Q: How can a nanobody grip a site where flexible loops mix aromatic rings with charged groups that are costly to take out of water? The target is a DUF1905 domain-containing protein from Actinomycetes.

Target sequence: MQLTFSGEVFHWRGPAPHHWVAVPAEDSEELATRPELSYGWGCIPAVVSVGRSRFETSLMPKDGRYLVPIKVAVRRAEGIELGDTIALDVRIGE

Starting nanobody: DVQLVESGGGLVQPGGSLRLSCAASGRIDDDYAMGWFRQAPGKEREFIGAINLIFGSPYYALSEKGRFTISRDNSKNTLYLQMNSLRPEDTAVYYCAAILWDEVRNPGAAYWGQGTLVTVSS

Here is the predicted structure of the unmutated complex.
Amino acid sequence: MQLTFSGEVFHWRGPAPHHWVAVPAEDSEELATRPELSYGWGCIPAVVSVGRSRFETSLMPKDGRYLVPIKVAVRRAEGIELGDTIALDVRIGE
Amino acid sequence: DVQLVESGGGLVQPGGSLRLSCAASGRIDDDYAMGWFRQAPGKEREFIGAINLIFGSPYYALSEKGRFTISRDNSKNTLYLQMNSLRPEDTAVYYCAAILWDEVRNPGAAYWGQGTLVTVSS
Repeated sequence: MQLTFSGEVFHWRGPAPHHWVAVPAEDSEELATRPELSYGWGCIPAVVSVGRSRFETSLMPKDGRYLVPIKVAVRRAEGIELGDTIALDVRIGE
Repeated sequence: DVQLVESGGGLVQPGGSLRLSCAASGRIDDDYAMGWFRQAPGKEREFIGAINLIFGSPYYALSEKGRFTISRDNSKNTLYLQMNSLRPEDTAVYYCAAILWDEVRNPGAAYWGQGTLVTVSS
């Protein structure tokens, strides 16, 4: 499954890195119908591309959406700050 | 090391409620999350939700639709799972677990309780 969307970077004091972009609500609901995609503590393994950066991570469930963590190294490389709208490509299940 | 003991399971009728408790001992501090899982017969273990011990804010698996509430008694190192509007498909062994917050993607790092059985039957 491949998702392409834009979202605003926001702060949530969950686990590091504390900077997140929410997966769109409709896509989050679709992912929730596929429990085999999740592991452990509700996380979904994913490969994320933003700008020139690509990284492996896990999406985290929160408030009815899945959240994409935006790592410190990626934020520095791409010049990403809180409140920015960024475009993401998220690959799941591959 | 961390030890976790669940209690409060039992037999309940459909539509009923139960409150599960998990007593934690050992080195549980602000760096930990605590959560609830369940395993129904013949199924894989399913994540229900967890609480961030730093801020006390619970979060839930998206498949959960608001019948279950996680809370914590900060003074007693106790985690609760309030289950309402129970259905036969909620029958499972319920497990408490704890993990260092930054290790949530490494399931082998979690500490697990022994489980408590919840049976929902007419």

A: It has to cover nonpolar surface without stranding polar groups. Every complex here is a model, and every outcome is a prediction rather than a measurement. Numbering runs sequentially along each chain, not by an antibody scheme, and residues belong to the binder unless marked as the target's.

Q: Each round builds on the template, the best design so far. What does Y59F+A98V do to the starting design?

A: Y59 in CDR2 and A98 in CDR3 have no assignable partners, because the start has no reliable pose. The pair is disfavored by the calculation. The pose stays uncertain, so contacts offer no explanation.

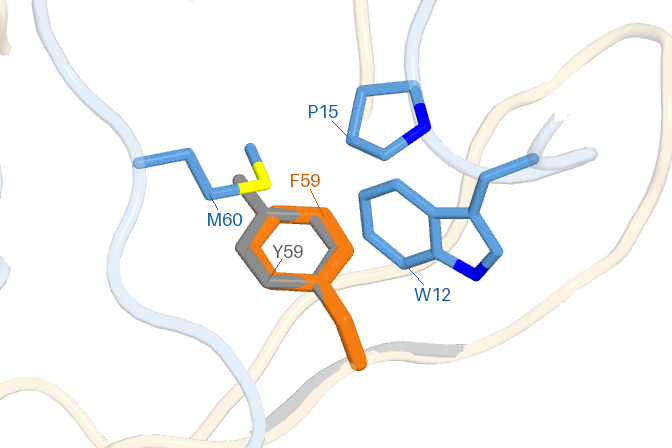
Y59F near target W12, P15 and M60, with the old binder overlaid on the new pose, the old side chain gray, the new orange and target residues blue. Each close-up shows one of several predicted models, with close polar atoms joined by dashes; the discussion ignores those that don't recur across predictions.

Q: What about Y59L+W101L?

A: Neither ring, in CDR2 or CDR3, has known contacts. Exchanging both for leucine gives a poorer predicted binder, still without a settled placement.

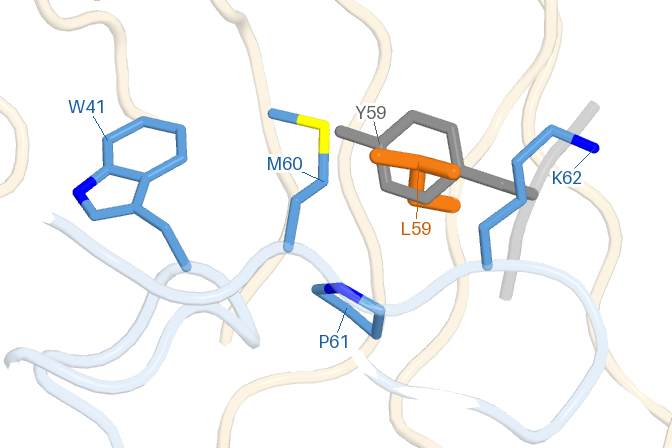
Y59L beside target W41, M60, P61 and K62.

Q: And F55V+A98V?

A: The partners of CDR2's F55 are as uncertain as those of A98. The combination is predicted to be harmful, with no dependable pose to show why.

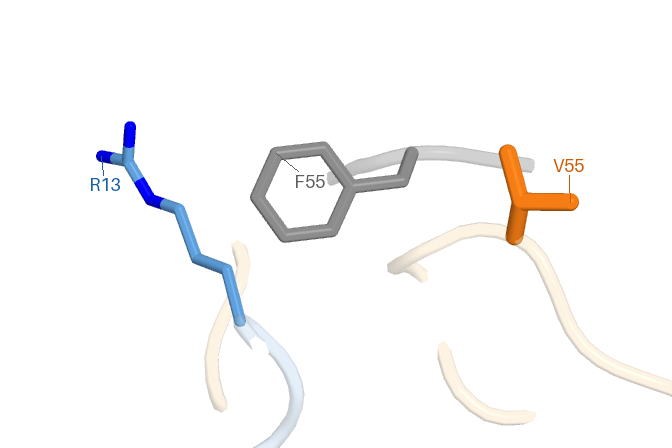
F55V near target R13.

Q: How does N52I fare?

A: N52 is a polar CDR2 residue, also unplaced. The mutation is favored by the calculation and enters the template. A defined pose emerges with I52 against target P15, suggesting that a nonpolar side chain gives the loop a foothold.

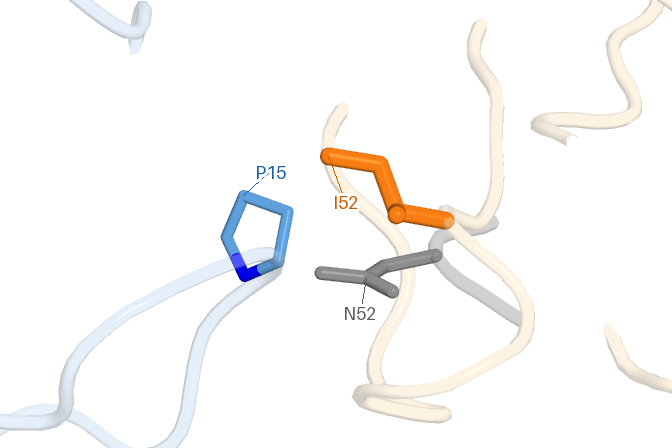
N52I with target P15.

Q: What happens with G35K+I99T?

A: G35 in CDR1 grazes target W41, while I99 in CDR3 rests against it. The pair is predicted to be deleterious. The binder sits differently, and neither new residue holds a contact. Added charge or polarity may suit the indole ring badly, though the mutations cannot be judged separately.

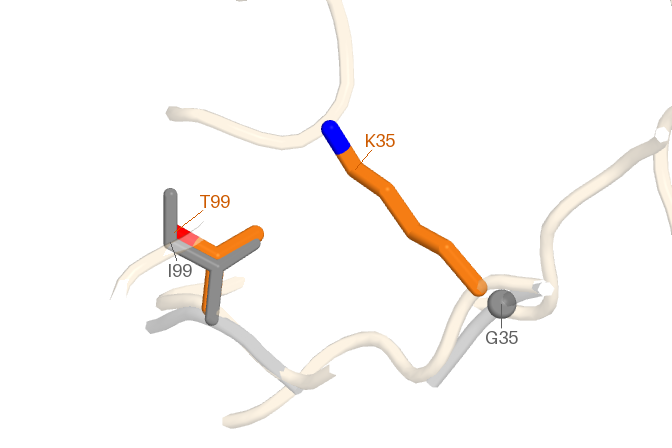
G35K+I99T, with no target residue near enough to draw.

Q: And S57D+A97W?

A: S57 in CDR2 hydrogen-bonds to the backbone of target R13 and lies against target G14; A97 in CDR3 meets target W41. This variant is a far poorer predicted binder and has no reliable pose. The charge, the bulk or both could be responsible.

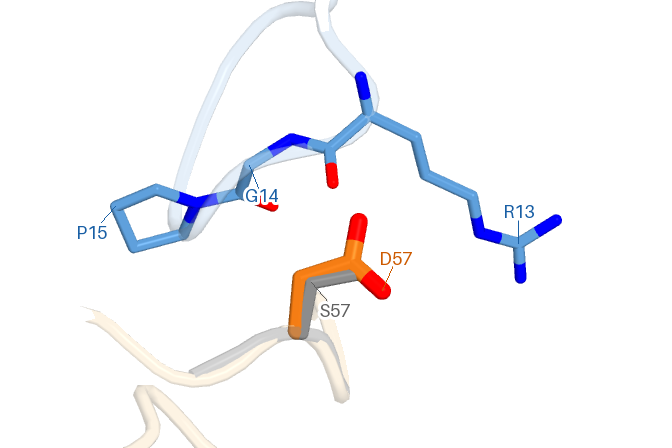
S57D overlaid on the earlier pose, near target R13, G14 and P15.

Q: What does reversing a charge with R105E do?

A: R105 in CDR3 lies against target Y39 and P45. The reversal is predicted to be neutral, and the template stays. E105 only brushes target Y39. W101 and V104 lose contacts, but F37 reaches target G40 and Y59 reaches target C43, which may compensate.

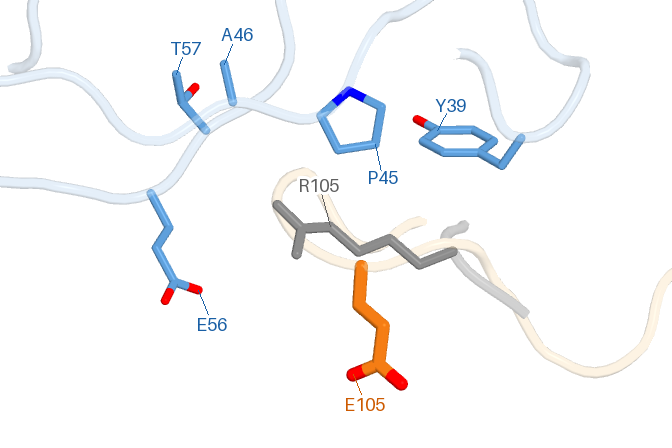
R105E among target Y39, P45, A46, E56 and T57.

Q: How about I99V?

A: I99 leans on target W41, and shortening it is disfavored. Valine still meets the ring, but I52 and Y59 leave target P15, and F55 leaves target A16. Isoleucine's extra carbon may help seat the binder so that CDR2 reaches that loop.

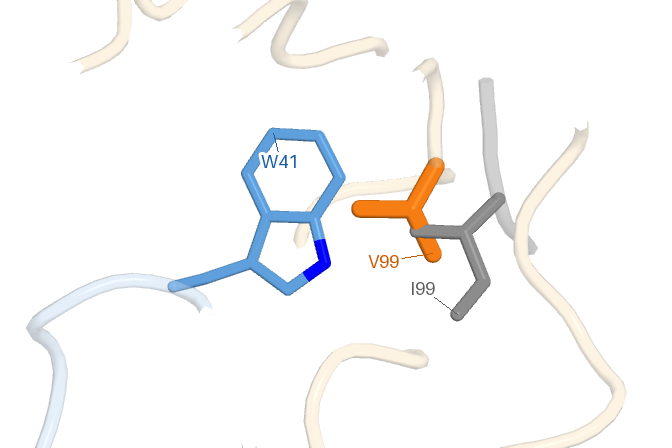
I99V beside target W41.

Q: And I99F?

A: The same contact with target W41 is at stake. Phenylalanine is predicted to be very harmful, leaving no trustworthy pose. Together with valine, this suggests that shape matters here as well as hydrophobicity.

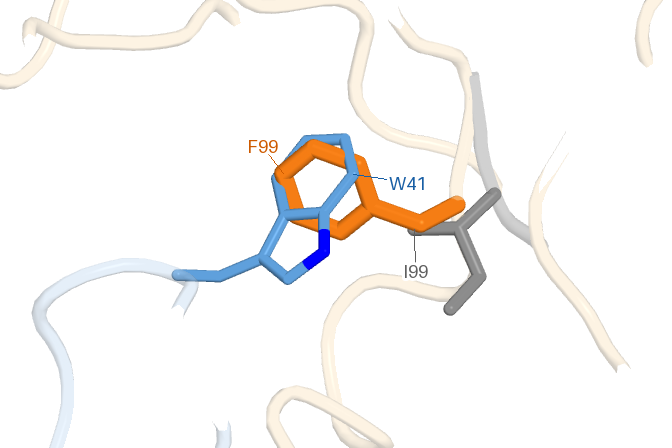
I99F overlaid on the earlier pose, beside target W41.

Q: What comes of A33I?

A: A33 in CDR1 hardly reaches target W41. Isoleucine is predicted to be beneficial and is kept. It presses against the ring, plausibly filling space alanine leaves empty. The pose shifts: I52 trades target P15 for target M60 and P61, and the I54 backbone hydrogen-bonds to target W12, while F47 and A50 give up contacts.

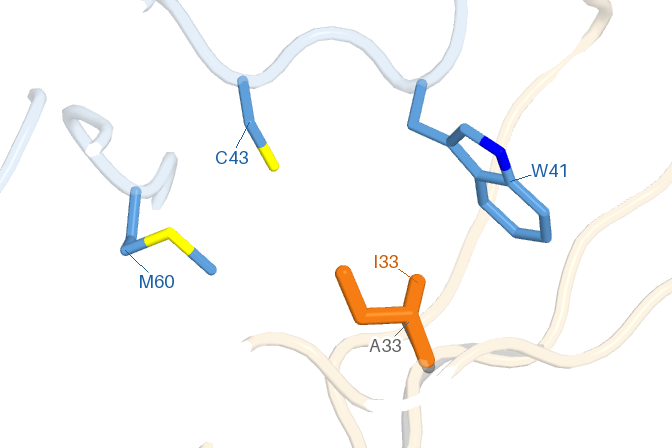
A33I with target W41, C43 and M60.

Q: What about W101M+R105K?

A: W101 covers target M60 and P69. R105 touches target Y39 and P45 and now forms a salt bridge with target E56. The result is a better predicted binder and becomes the template. M101 retains target M60, while K105 retains target Y39 and the bridge. Slimmer side chains may fit more easily, but neither earns individual credit.

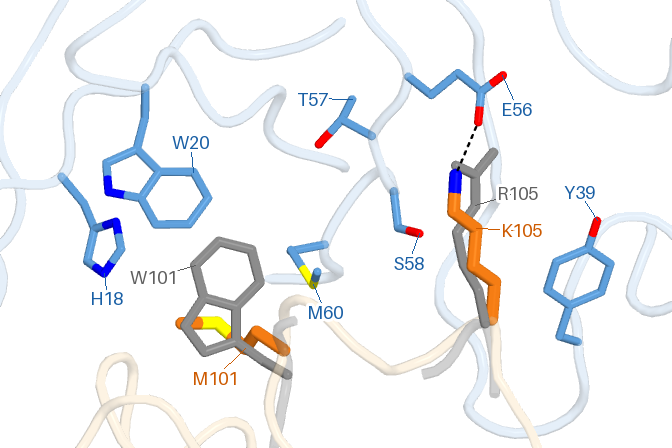
W101M+R105K near target residues including Y39, E56 and M60.

Q: And A98K+L100P?

A: Within CDR3, A98 skims target W41 and L100 has no lasting partner. The pair is predicted to be helpful and is carried forward. Neither gains contacts, D102 loses its salt bridge to target K71, and V104 leaves target W41. The contacts do not explain this outcome; proline might stiffen the loop.

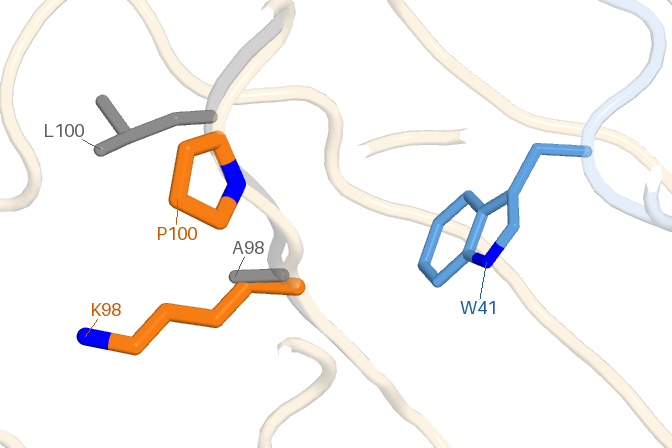
A98K+L100P near target W41.

Q: How does D30N+I54D turn out?

A: D30 in CDR1 touches target P15. I54 in CDR2 lies against target P15 and W20, with its backbone bonded to target W12. The calculation strongly disfavors the pair. In a shifted pose, both positions disengage and F55 leaves target W12 and W20. A carboxylate facing nonpolar rings is a likely cause, although D30N may contribute.

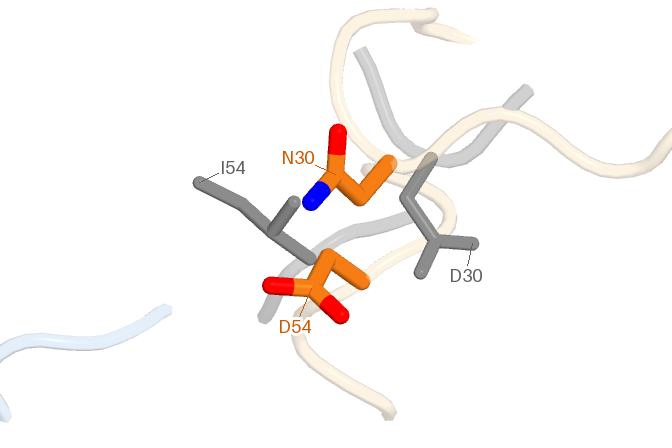
D30N+I54D, with no target residue within drawing distance.

Q: What does I52A+K98A do?

A: I52 spans target M60 and P61, while K98 just grazes target W41. This is a much poorer predicted binder. A98 still grazes the ring, but A52 reaches only target M60, and the hydrogen bonds from I54 to target W12 and S57 to target D63 disappear. Alanine may be too small to brace CDR2, though losing K98 could also matter.

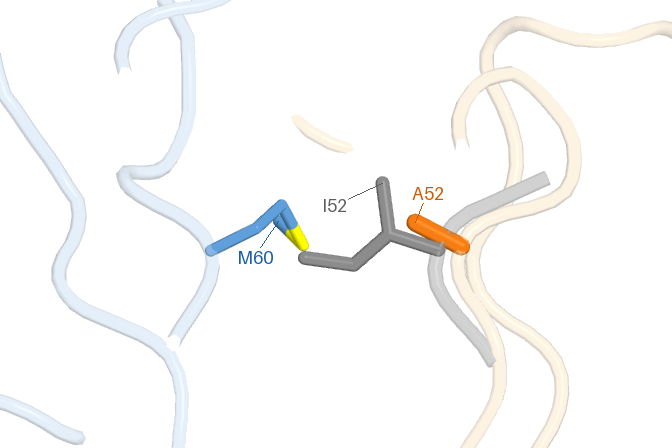
I52A beside target M60.

Q: And I54V+S57N?

A: I54 contacts target W12, P15 and W20, and S57 bonds to target D63. The changes are predicted to be harmless but bring no gain, so they are not kept. Both hydrogen bonds survive, with V54 against target G14 and P15. Preserving each residue's chemical character probably explains the tolerance.

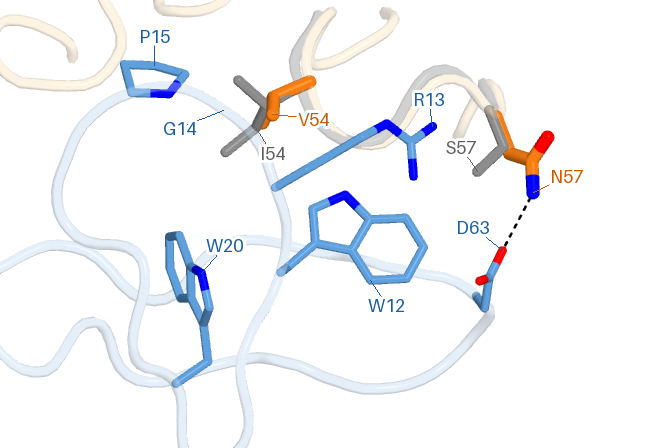
I54V+S57N among target W12, R13, G14, P15, W20 and D63.

Q: What about I99P?

A: I99 still rests on target W41. Proline is predicted to be highly deleterious, and the pose becomes uncertain. Placed next to P100, it may distort CDR3 as well as remove a well-fitting side chain.

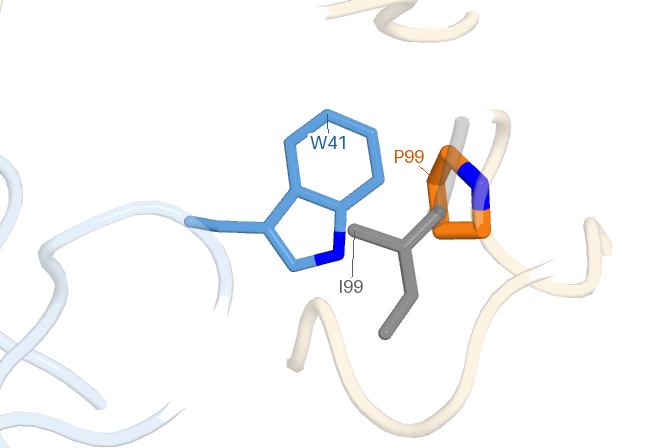
I99P near target W41.

Q: How does I52N+K105R compare?

A: I52 contacts target M60 and P61; K105 contacts target Y39 and pairs with target E56. Restoring both starting residues is strongly disfavored. The binder shifts, and R105 gains a hydrogen bond to target Y39 and bridges to target E94 instead. N52 keeps only target M60, and CDR2 loses the I54 and S57 hydrogen bonds. The earlier N52I round points to position 52, without clearing arginine.

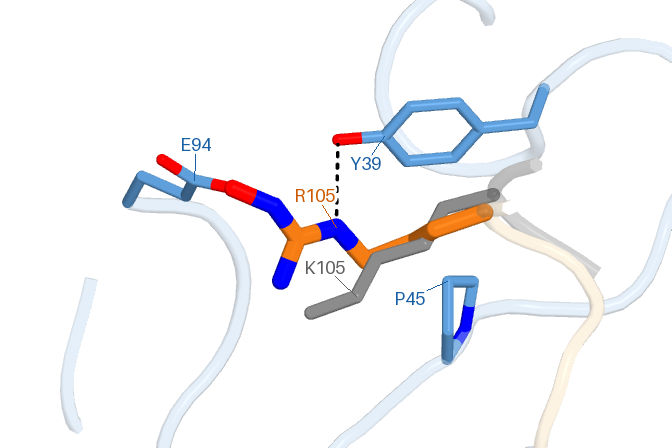
K105R with target Y39, P45 and E94.

Q: And M101Y?

A: M101 sits against target M60. Tyrosine makes a far poorer predicted binder. It keeps that contact and adds a backbone hydrogen bond with target S58, but the pose moves, separating S57 from target D63, L62 from target T33 and K105 from target E56. A rigid ring may fit only by displacing the binder.

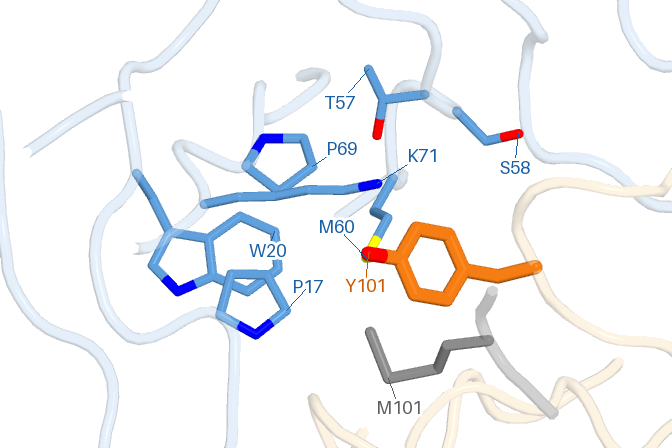
M101Y near target residues including W20, S58, M60 and P69.

Q: What happens with F55D?

A: F55 nestles among target W12, W20, M60, K62 and L67. Aspartate is predicted to be very harmful. It forms a hydrogen bond with target W12 and a salt bridge with target K62, yet the pose shifts, I52 leaves target P61, and the I54 and S57 hydrogen bonds break. The new polar contacts probably cannot repay the loss of a ring from this largely nonpolar pocket.

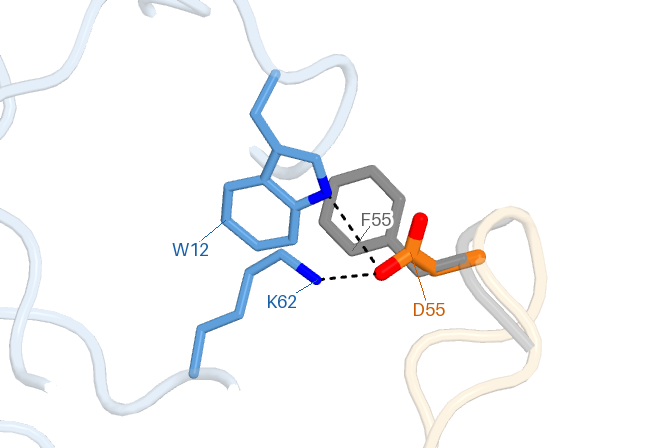
F55D beside target W12 and K62.

Q: Which design is best overall?

A: The one carrying A33I+N52I+A98K+L100P+W101M+R105K. It is a far better predicted binder than the start, with a confidently modeled interface.

Final sequence: DVQLVESGGGLVQPGGSLRLSCAASGRIDDDYIMGWFRQAPGKEREFIGAIILIFGSPYYALSEKGRFTISRDNSKNTLYLQMNSLRPEDTAVYYCAKIPMDEVKNPGAAYWGQGTLVTVSS

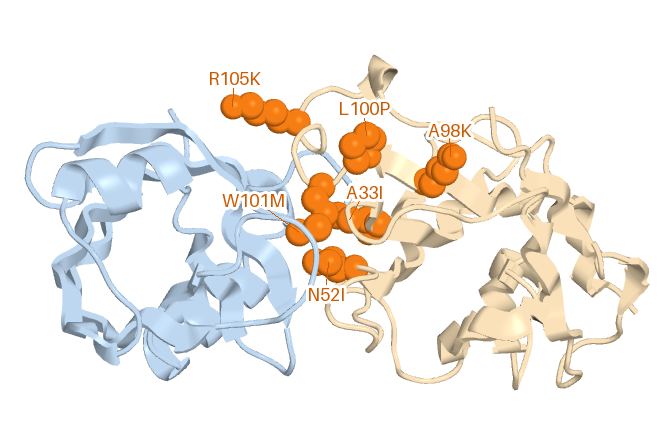
The final complex, with the target pale blue, the binder pale orange and side chains that differ from the start as orange spheres.

Q: So what does this target want from a binder?

A: The predictions favor closely fitted nonpolar packing on two patches. Target W41 is surrounded by I33, A97, I99 and framework F37 and F47. Isoleucine is preferred to alanine at 33, and to valine, phenylalanine or proline at 99.

The patch around target W12, W20, M60 and P61 takes isoleucine at 52, a branched hydrophobic residue at 54, phenylalanine at 55 and flexible methionine at 101. Polar links accompany this packing: the I54 backbone to target W12, serine or asparagine at 57 to target D63, Y59 to the backbone of target W41, and K105 to target E56. K98 and P100 are favored together, for reasons the contacts leave open.

The calculations argue against aspartate at 55 and probably 54, tyrosine at 101, and a polar or perhaps undersized residue at 52. They also warn against gaining a hydrogen bond or salt bridge at the price of unseating CDR2.